Nanobody designs against a Micrococcales winged helix-turn-helix domain

The target is a winged helix-turn-helix domain-containing protein from Micrococcales, and the sequence used may be just one of its domains. The site is a largely helical surface bordered by loops and strands.

Target sequence: MPEDTTLHVGRCVLDPVARELTCDGEPVQLSPRELQLAHLLMSHADRVVTRREALEAVWGSAARENVLDVYIRYLRARLGADAIATARGIGYRFLG

Starting nanobody sequence: EVQLVESGGGLVQPGGSLRLSCAASGFTFSDYLMSWVRQAPGKGLEWVSYILSDGSSANYADSVKGRFTISRDNSKNTLYLQMNSLRAEDTASYYCARGFFRYSDNGVWGQGTLVTVSS

A model of the two together, with the target as the first chain:
Amino acid sequence: MPEDTTLHVGRCVLDPVARELTCDGEPVQLSPRELQLAHLLMSHADRVVTRREALEAVWGSAARENVLDVYIRYLRARLGADAIATARGIGYRFLG
Amino acid sequence: EVQLVESGGGLVQPGGSLRLSCAASGFTFSDYLMSWVRQAPGKGLEWVSYILSDGSSANYADSVKGRFTISRDNSKNTLYLQMNSLRAEDTASYYCARGFFRYSDNGVWGQGTLVTVSS
């Protein structure tokens, strides 16, 4: 099987090799941290990614917990408010 | 200095098993989610698995789920990957990484450990 690592979730397509995200066919410019968070969420779009899981994966366990919420807001501003669902008290799920 | 040193690779027949190790130094190992990634000859990197800093939860790529088990021993600063029911498509160099996928991490890649699955 060819190694096609492209992720397709809803309107969004992520090429992790090229580090490129498009949604509805339009390029989305992300900082390195935004891209890493998007990549993590899209890799697990079939479930809620917990707050702890996302914090540890992107920033490490010593990071302030609110940094995740800030970056989710950044992603929603770029992708649309409905692109990422909040599971209150648990975490976030990428919908695209 | 931050170091990750992988070991345990080798030549194995299909259906066989190997256990990989990753020795960590130069940072507080117990503070970090750790990952295994792999690179098949001539291919890009593929995420394999990650495990939370305290070992309480792990996740796997669909291609390895049910066959591979990630674990860690924080008292020994060591990450493990138990690989069972190996297939030819598992042939790759295996790397451990701090955090999810390598591009968020400032470059702690060891030399990797080669796993060759061949009949």
């Amino acid at each position: 099987m060819p190694e096609d690592t492209t992720l397709h979730v809803g309107r969004c397509v992520l090429d992790p090799v090229a580090r490129e995200l498009t949604c509805d066919g339009e390029p989305v410019q992300l900082s390195p941290r935004e891209l890493q968070l998007a990549h993590l969420l899209m890799s697990h779009a079939d479930r809620v990614v917990t707050r702890r899981e996302a914090l540890e994966a992107v920033w490490g366990s010593a990071a302030r917990e609110n940094v995740l919420d800030v970056y989710i807001r950044y992603l929603r501003a770029r992708l649309g408010a409905d692109a990422i669902a909040t599971a209150r008290g648990i975490g976030y799920r990428f919908l695209g | 200095e931050v170091q990750l040193v992988e070991s345990g690779g080798g030549l194995v027949q299909p259906g066989g098993s190997l256990r990989l190790s990753c020795a960590a130094s130069g940072f507080t190992f117990s503070d970090y989610l750790m990952s295994w990634v792999r690179q098949a000859p001539g291919k890009g990197l593929e995420w394999v698995s990650y495990i939370l800093s305290d070992g309480s939860s792990a996740n796997y790529a669909d291609s390895v789920k049910g066959r591979f088990t990630i674990s860690r021993d924080n008292s020994k600063n060591t990450l493990y990957l138990q690989m069972n029911s190996l297939r030819a498509e598992d042939t790759a160099s295996y790397y451990c990484a701090r955090g999810f996928f390598r591009y968020s991490d400032n470059g702690v890649w060891g030399q990797g450990t080669l796993v060759t699955v061949s009949s």

All structures and binding effects here come from computation, and none is an experimental finding. Numbering is sequential along each chain rather than by an antibody scheme. Changes are always in the binder and are made on the reference, the best design so far, beginning with the starting nanobody.

Design 1. G99I replaces a CDR3 glycine that only grazes target A57. Carrying it, the binder is predicted to bind about as well as the reference. The isoleucine packs against target A57 and V58, but these contacts bring no evident benefit. The reference stays.

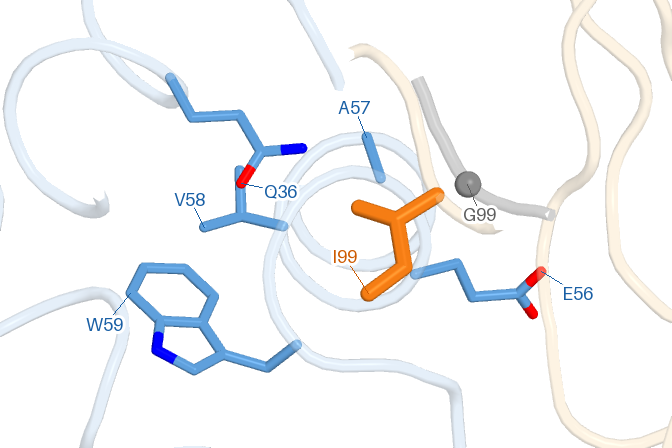
G99I near target A57, V58 and W59, with the old side chain gray, the new one orange and target residues blue. Dashes in these pictures mark polar contacts in a single prediction; some don't hold up in repeat predictions, and the text doesn't count them.

Design 2. R102P changes a CDR3 arginine with no lasting target contact. Predicted binding gets better, and this becomes the reference. The proline only brushes target R19, but binder F101 and Y103 gain backbone hydrogen bonds to target Q36 and R19, respectively. Proline restricts the backbone, so it may hold the loop in a shape that suits its neighbours.

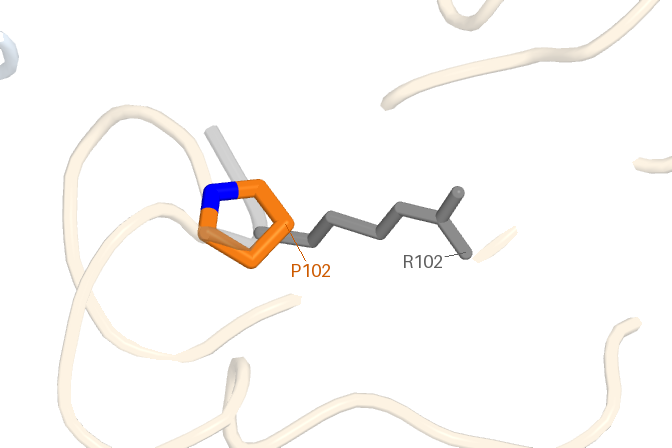
R102P, with no target residue close enough to be drawn.

Design 3. L52R, G99Q and Y103L come together. In CDR2, L52 packs on target R52 and E53. G99 grazes target A57, while Y103 in CDR3 lies against target P16, R19, P32, L35, Q36 and H39, hydrogen bonding to R19 and H39. Given these changes, the binder is expected to bind far worse. No reliable pose emerges. Losing the tyrosine and placing an arginine beside target R52 are both plausible costs, but neither is isolated.

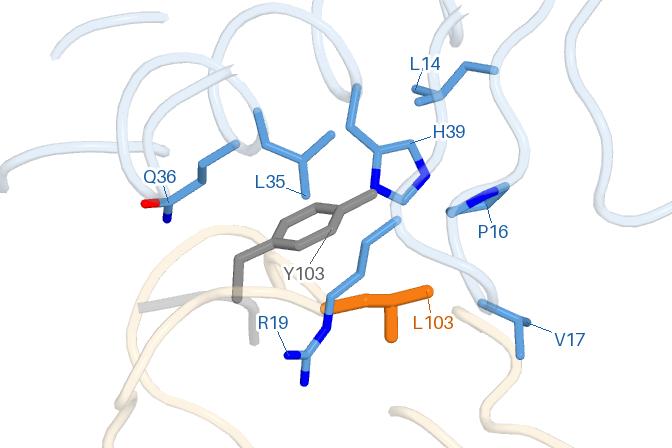
Y103L beside target P16, R19, L35, Q36 and H39.

Design 4. Y103S changes that same widely contacting tyrosine on its own. This binder is a weaker predicted hit than the reference. Serine barely reaches target R19, and binder F101 loses its contacts with target P16 and Q36. The large ring appears both to fill this part of the site and to support the adjacent loop. Y103 stays.

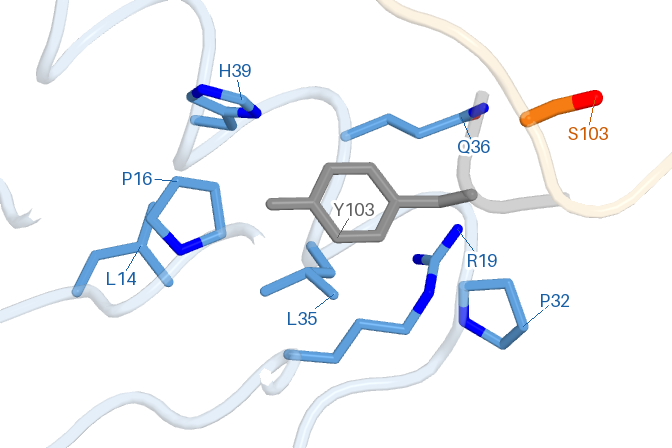
Y103S among target P16, R19, P32, L35, Q36 and H39.

Design 5. L52F, S57N and F100P are combined. L52 rests on target R52 and E53, and S57 in CDR2 has no stable contact. F100 in CDR3 packs on target H39, L40 and A57, with a backbone hydrogen bond to A57. Modelled binding is severely impaired, and the binder finds no dependable placement. Proline removes both the ring and the backbone NH at 100, which may matter, though the other changes could contribute.

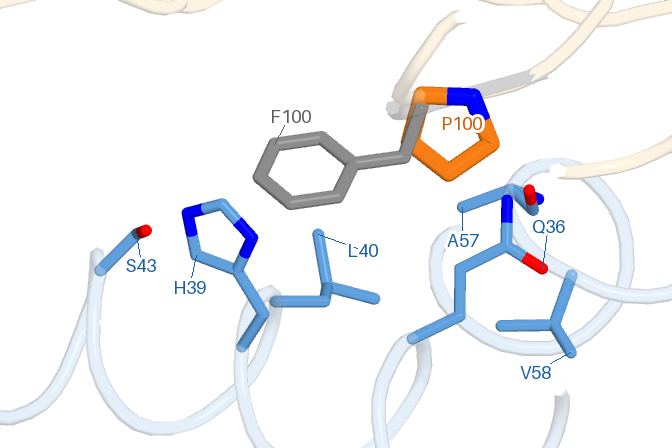
F100P near target H39, L40 and A57, with the variant laid onto the earlier pose.

Design 6. S53T changes a CDR2 serine that hydrogen bonds to target E56. F100I replaces the ring on target H39, L40 and A57, and F101W replaces the one touching target P16, Q36 and H39. With this set, predicted binding gets much worse. The changes look chemically mild, yet without a trustworthy pose the contacts cannot show which is responsible.

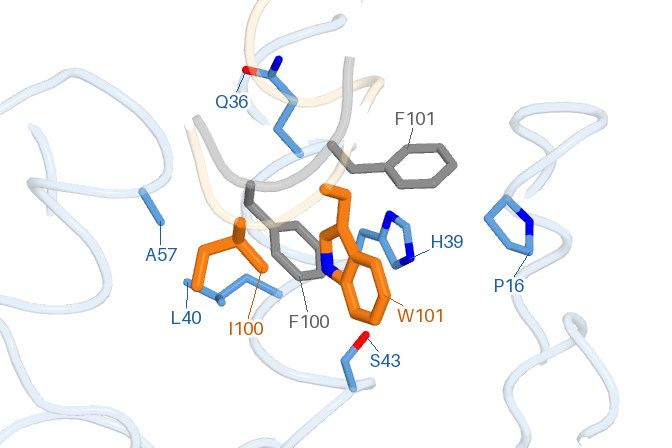
F100I and F101W near target P16, Q36, H39, L40 and A57.

Design 7. Y50L replaces a CDR2 tyrosine that packs on target L40, H44 and E53 and hydrogen bonds to the latter two. The binder is expected to bind worse. Leucine keeps only the packing on E53, and binder N59 loses contact with target H44 and R47. This partly polar patch seems to favor the reach and hydroxyl of tyrosine, which is retained.

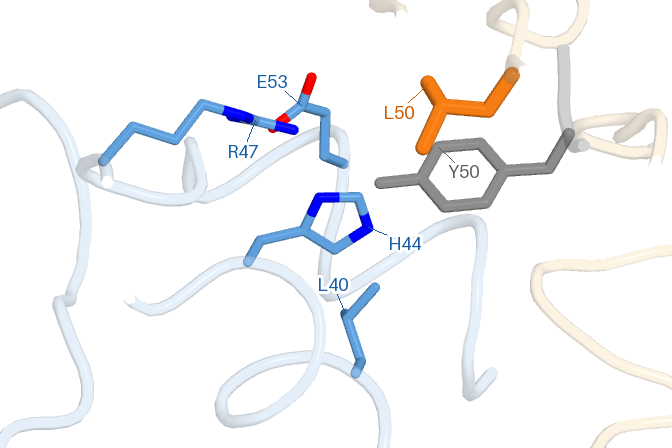
Y50L beside target L40, H44, R47 and E53.

Design 8. L33Y enlarges a CDR1 leucine that sits on target E56 and A57. The result is a far weaker predicted hit. Tyrosine touches the same residues, while binder Y32 loses target G60 and binder Y50 loses target L40. The ring may be too bulky here and displace its neighbours. A new salt bridge from binder D105 to target R19 does not rescue the design.

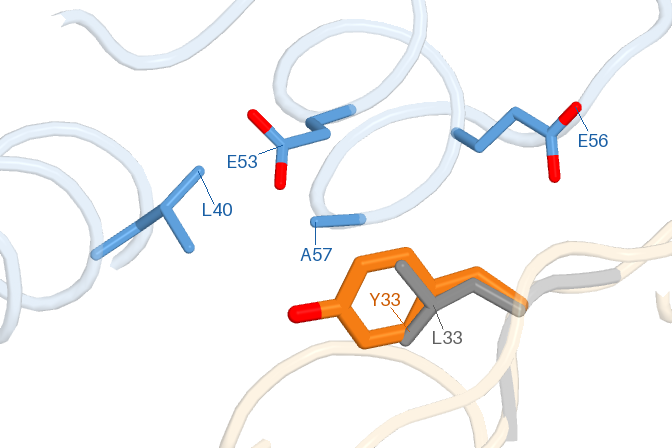
L33Y near target L40, E53, E56 and A57.

Design 9. F100S alone removes the ring lying on target H39, L40 and A57. Carrying it, the binder is greatly impaired in predicted binding. Serine keeps the backbone hydrogen bond and packing with A57 but loses H39 and L40, and binder Y50 also comes away from L40. The backbone bond seems insufficient without an aromatic side chain covering this hydrophobic patch.

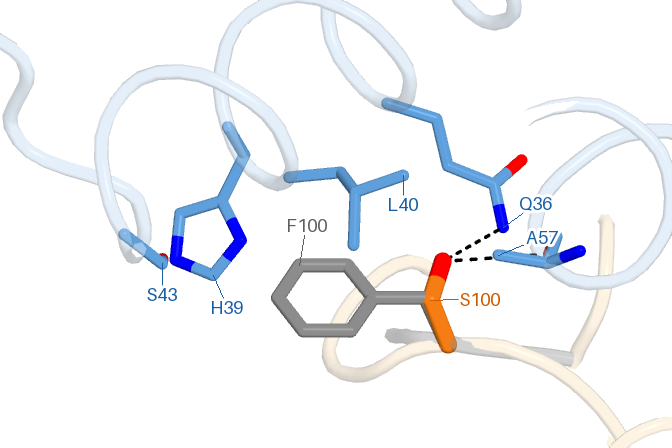
F100S near target H39, L40 and A57.

Design 10. Y50S, L52F and D54S all lie in CDR2. Y50 contacts target L40, H44 and E53, L52 packs on target R52 and E53, and D54 forms a salt bridge with target R52. Computed binding gets worse. Neither serine holds a contact, while F52 packs on target E53 and E56. The lost hydrogen bonds and salt bridge probably explain the predicted decline, and the effect of F52 cannot be separated.

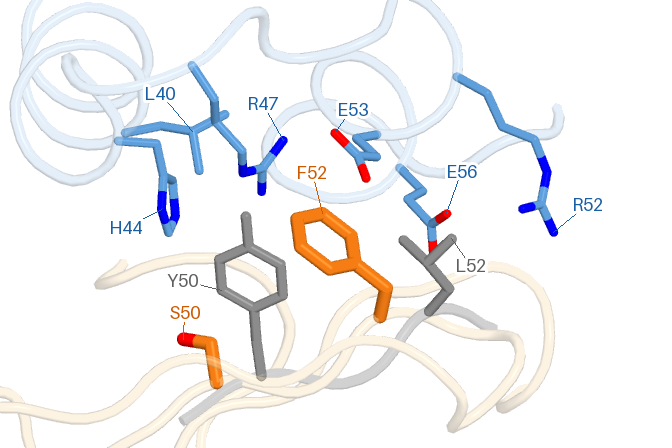
L52F and Y50S near target L40, H44, R52, E53 and E56.

Design 11. L33A, L52F and F100V alter all three CDRs. L33 touches target E56 and A57, L52 touches target R52 and E53, and F100 covers target H39, L40 and A57. This binder is predicted to bind far worse, and it has no credible pose. Shrinking both 33 and 100 may leave target A57 poorly covered, although no single change can be blamed.

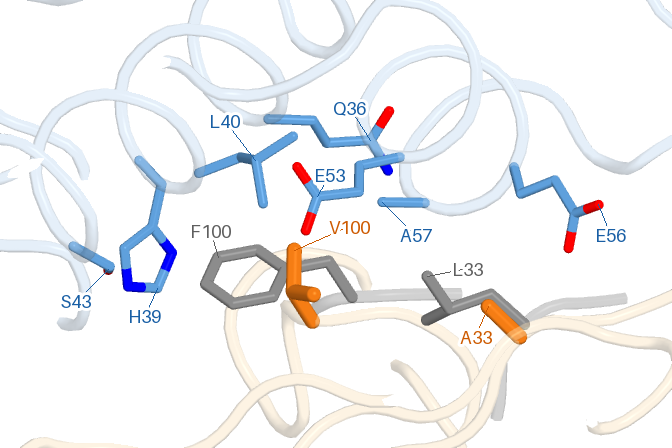
F100V and L33A around target H39, L40, E56 and A57.

Design 12. Y32N replaces a CDR1 tyrosine resting on target G60, D54A removes the charge paired with target R52, and F100L replaces the ring on target H39, L40 and A57. The design is a much weaker predicted hit, with no settled binding geometry. Leucine keeps position 100 hydrophobic, but the accompanying changes obscure whether it could substitute for phenylalanine.

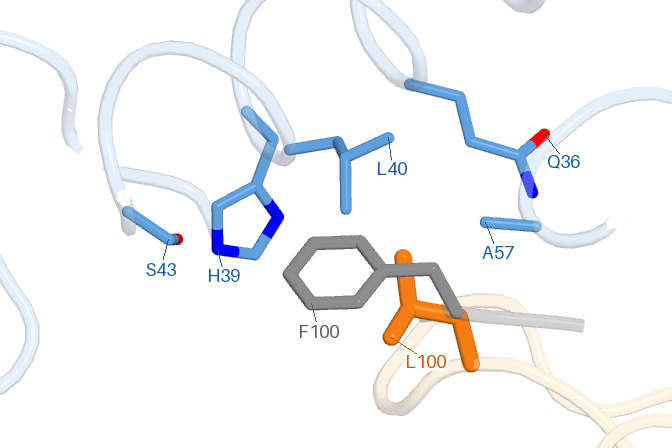
F100L near target H39, L40 and A57.

Design 13. G99L returns to the glycine that grazes target A57. Carrying it, the binder is improved in predicted binding and becomes the reference. Leucine packs on target A57 and V58, and binder L52 trades target E53 for E56. Added hydrophobic contact is a plausible benefit, but isoleucine reached the same residues in design 1 without a gain. The contacts do not explain the difference, which may reflect side-chain shape or the P102 now present.

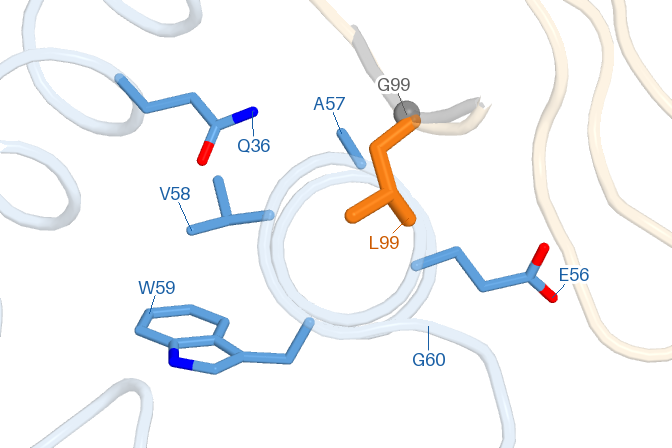
G99L beside target A57, V58 and W59.

Design 14. L52F, L99G and F100G are combined. L52 now packs on target R52 and E56, L99 on target A57 and V58, and F100 on target H39, L40 and A57. Predicted binding gets worse. The pose shifts, F52 sits on target R52 and E53, the glycines scarcely meet the target, and binder Y50 loses target L40 and H44. Stripping these CDR3 side chains probably removes packing that positions the binder.

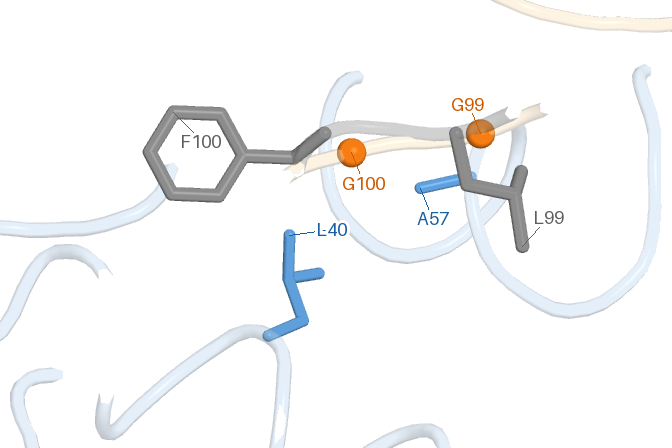
F100G and L99G near target L40 and A57, with the old binder laid onto the new pose.

Design 15. S53N changes the serine bonded to target E56, P102A a proline currently without steady contact, and Y103H the tyrosine spanning target P16, R19, L35, Q36 and H39. The binder is expected to bind far worse, and its placement is unresolved. A looser loop and a smaller ring would fit designs 2 and 4, but their roles here are uncertain.

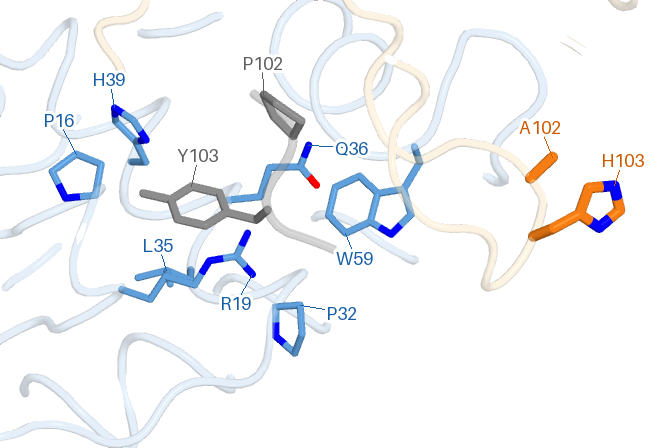
Y103H and P102A near target R19, L35, Q36 and H39, with the variant laid onto the earlier pose.

Design 16. D31N, L99T and Y103N come together. D31 in CDR1 makes backbone hydrogen bonds with target S61, L99 packs on target A57 and V58, and Y103 spans the patch around target R19 and H39. This is a far weaker predicted hit. In a shifted pose, N31 still bonds to target S61, but T99 and N103 only skim target A57 and R19, respectively. Lost CDR3 packing is the likeliest cause.

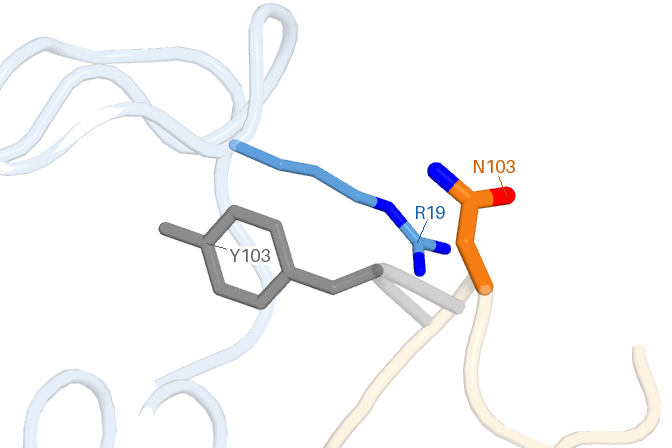
Y103N near target R19, with the old binder laid onto the new pose.

Design 17. L33K, F100W and Y103D replace the leucine on target E56 and A57, the phenylalanine on target H39, L40 and A57, and the tyrosine between target R19 and H39. Modelled binding is heavily impaired, with no convincing pose. The new charges could in principle pair with target E56 and R19, but lost packing or an oversized tryptophan may outweigh that.

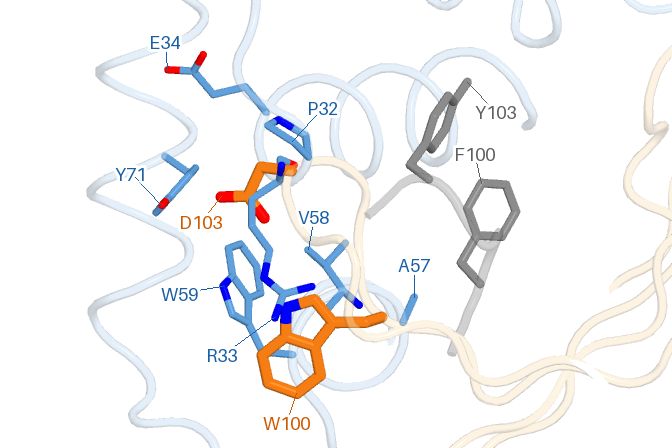
F100W and Y103D with target P32, R33, A57, V58 and W59, the variant laid onto the earlier pose.

Design 18. F101V shrinks a CDR3 residue that packs on target P16 and H39 and makes a backbone hydrogen bond to target Q36. Predicted binding gets worse. Valine keeps only H39, so the lost reach and hydrogen bond probably account for the decline. The reference stays.

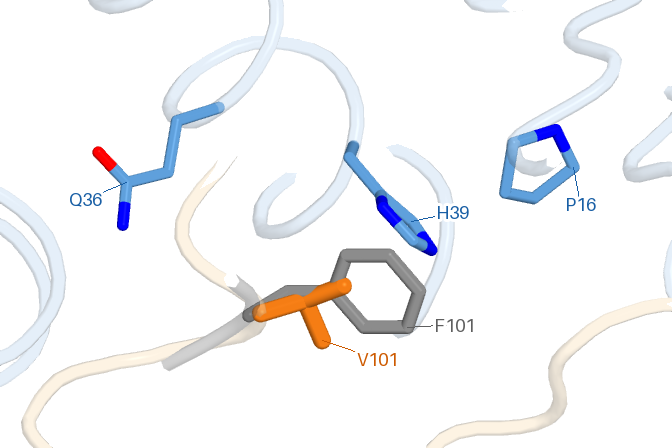
F101V near target P16, Q36 and H39.

Design 19. L52Y, F101V and N106D are combined. L52 packs on target R52 and E56, F101 contacts target P16, Q36 and H39, and N106 in CDR3 grazes target R33. Given these changes, the binder is predicted to bind better, and it becomes the reference. Y52 spans target R52, E53 and E56, V101 touches only target H39, and D106 has no lasting contact. Binder L99 also gains target W59, and Y103 regains target P32. Since F101V alone was unfavorable, the gain presumably involves the other changes. The broader packing of Y52 is a plausible source, but it is not isolated.

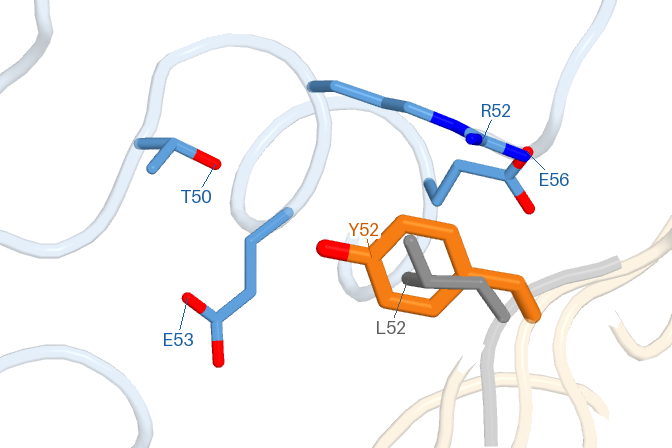
L52Y beside target T50, R52, E53 and E56.

Design 19 is the best overall. It carries L52Y, G99L, F101V, R102P and N106D, has a confidently modelled interface, and is predicted to bind far better than the start.

Final nanobody sequence: EVQLVESGGGLVQPGGSLRLSCAASGFTFSDYLMSWVRQAPGKGLEWVSYIYSDGSSANYADSVKGRFTISRDNSKNTLYLQMNSLRAEDTASYYCARLFVPYSDDGVWGQGTLVTVSS

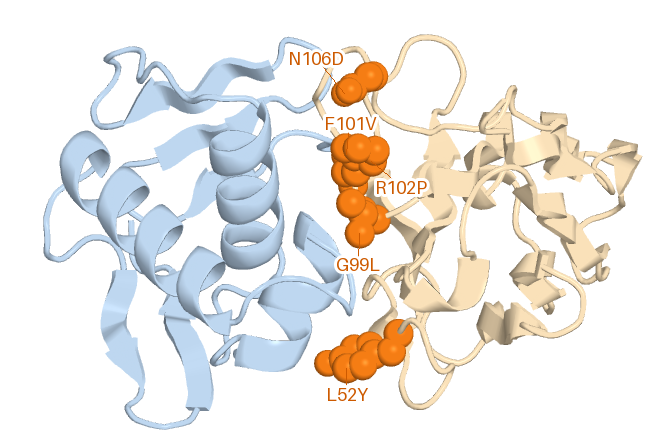
The final complex, with the target pale blue, the binder pale orange and side chains that differ from the start as orange spheres.

For this target, the predictions favor aromatic anchors on the binder: F100 over target H39, L40 and A57, Y103 across the patch from target P16 and R19 to H39, and Y50 hydrogen bonding to target H44 and E53. They also favor leucine at 33 against target E56 and A57, leucine at 99 against target A57, V58 and W59, and proline at 102, probably for loop shape.

At the charged edge, the best design places binder Y52 along target R52, E53 and E56, with binder S53 bonding to E56 and binder D54 pairing with R52. Binder D31 bonds to target S61. These choices are less certain because none of these positions was changed alone. The predictions argue against shrinking the anchors at 50, 100 and 103, enlarging 33 to tyrosine, or introducing valine at 101 by itself.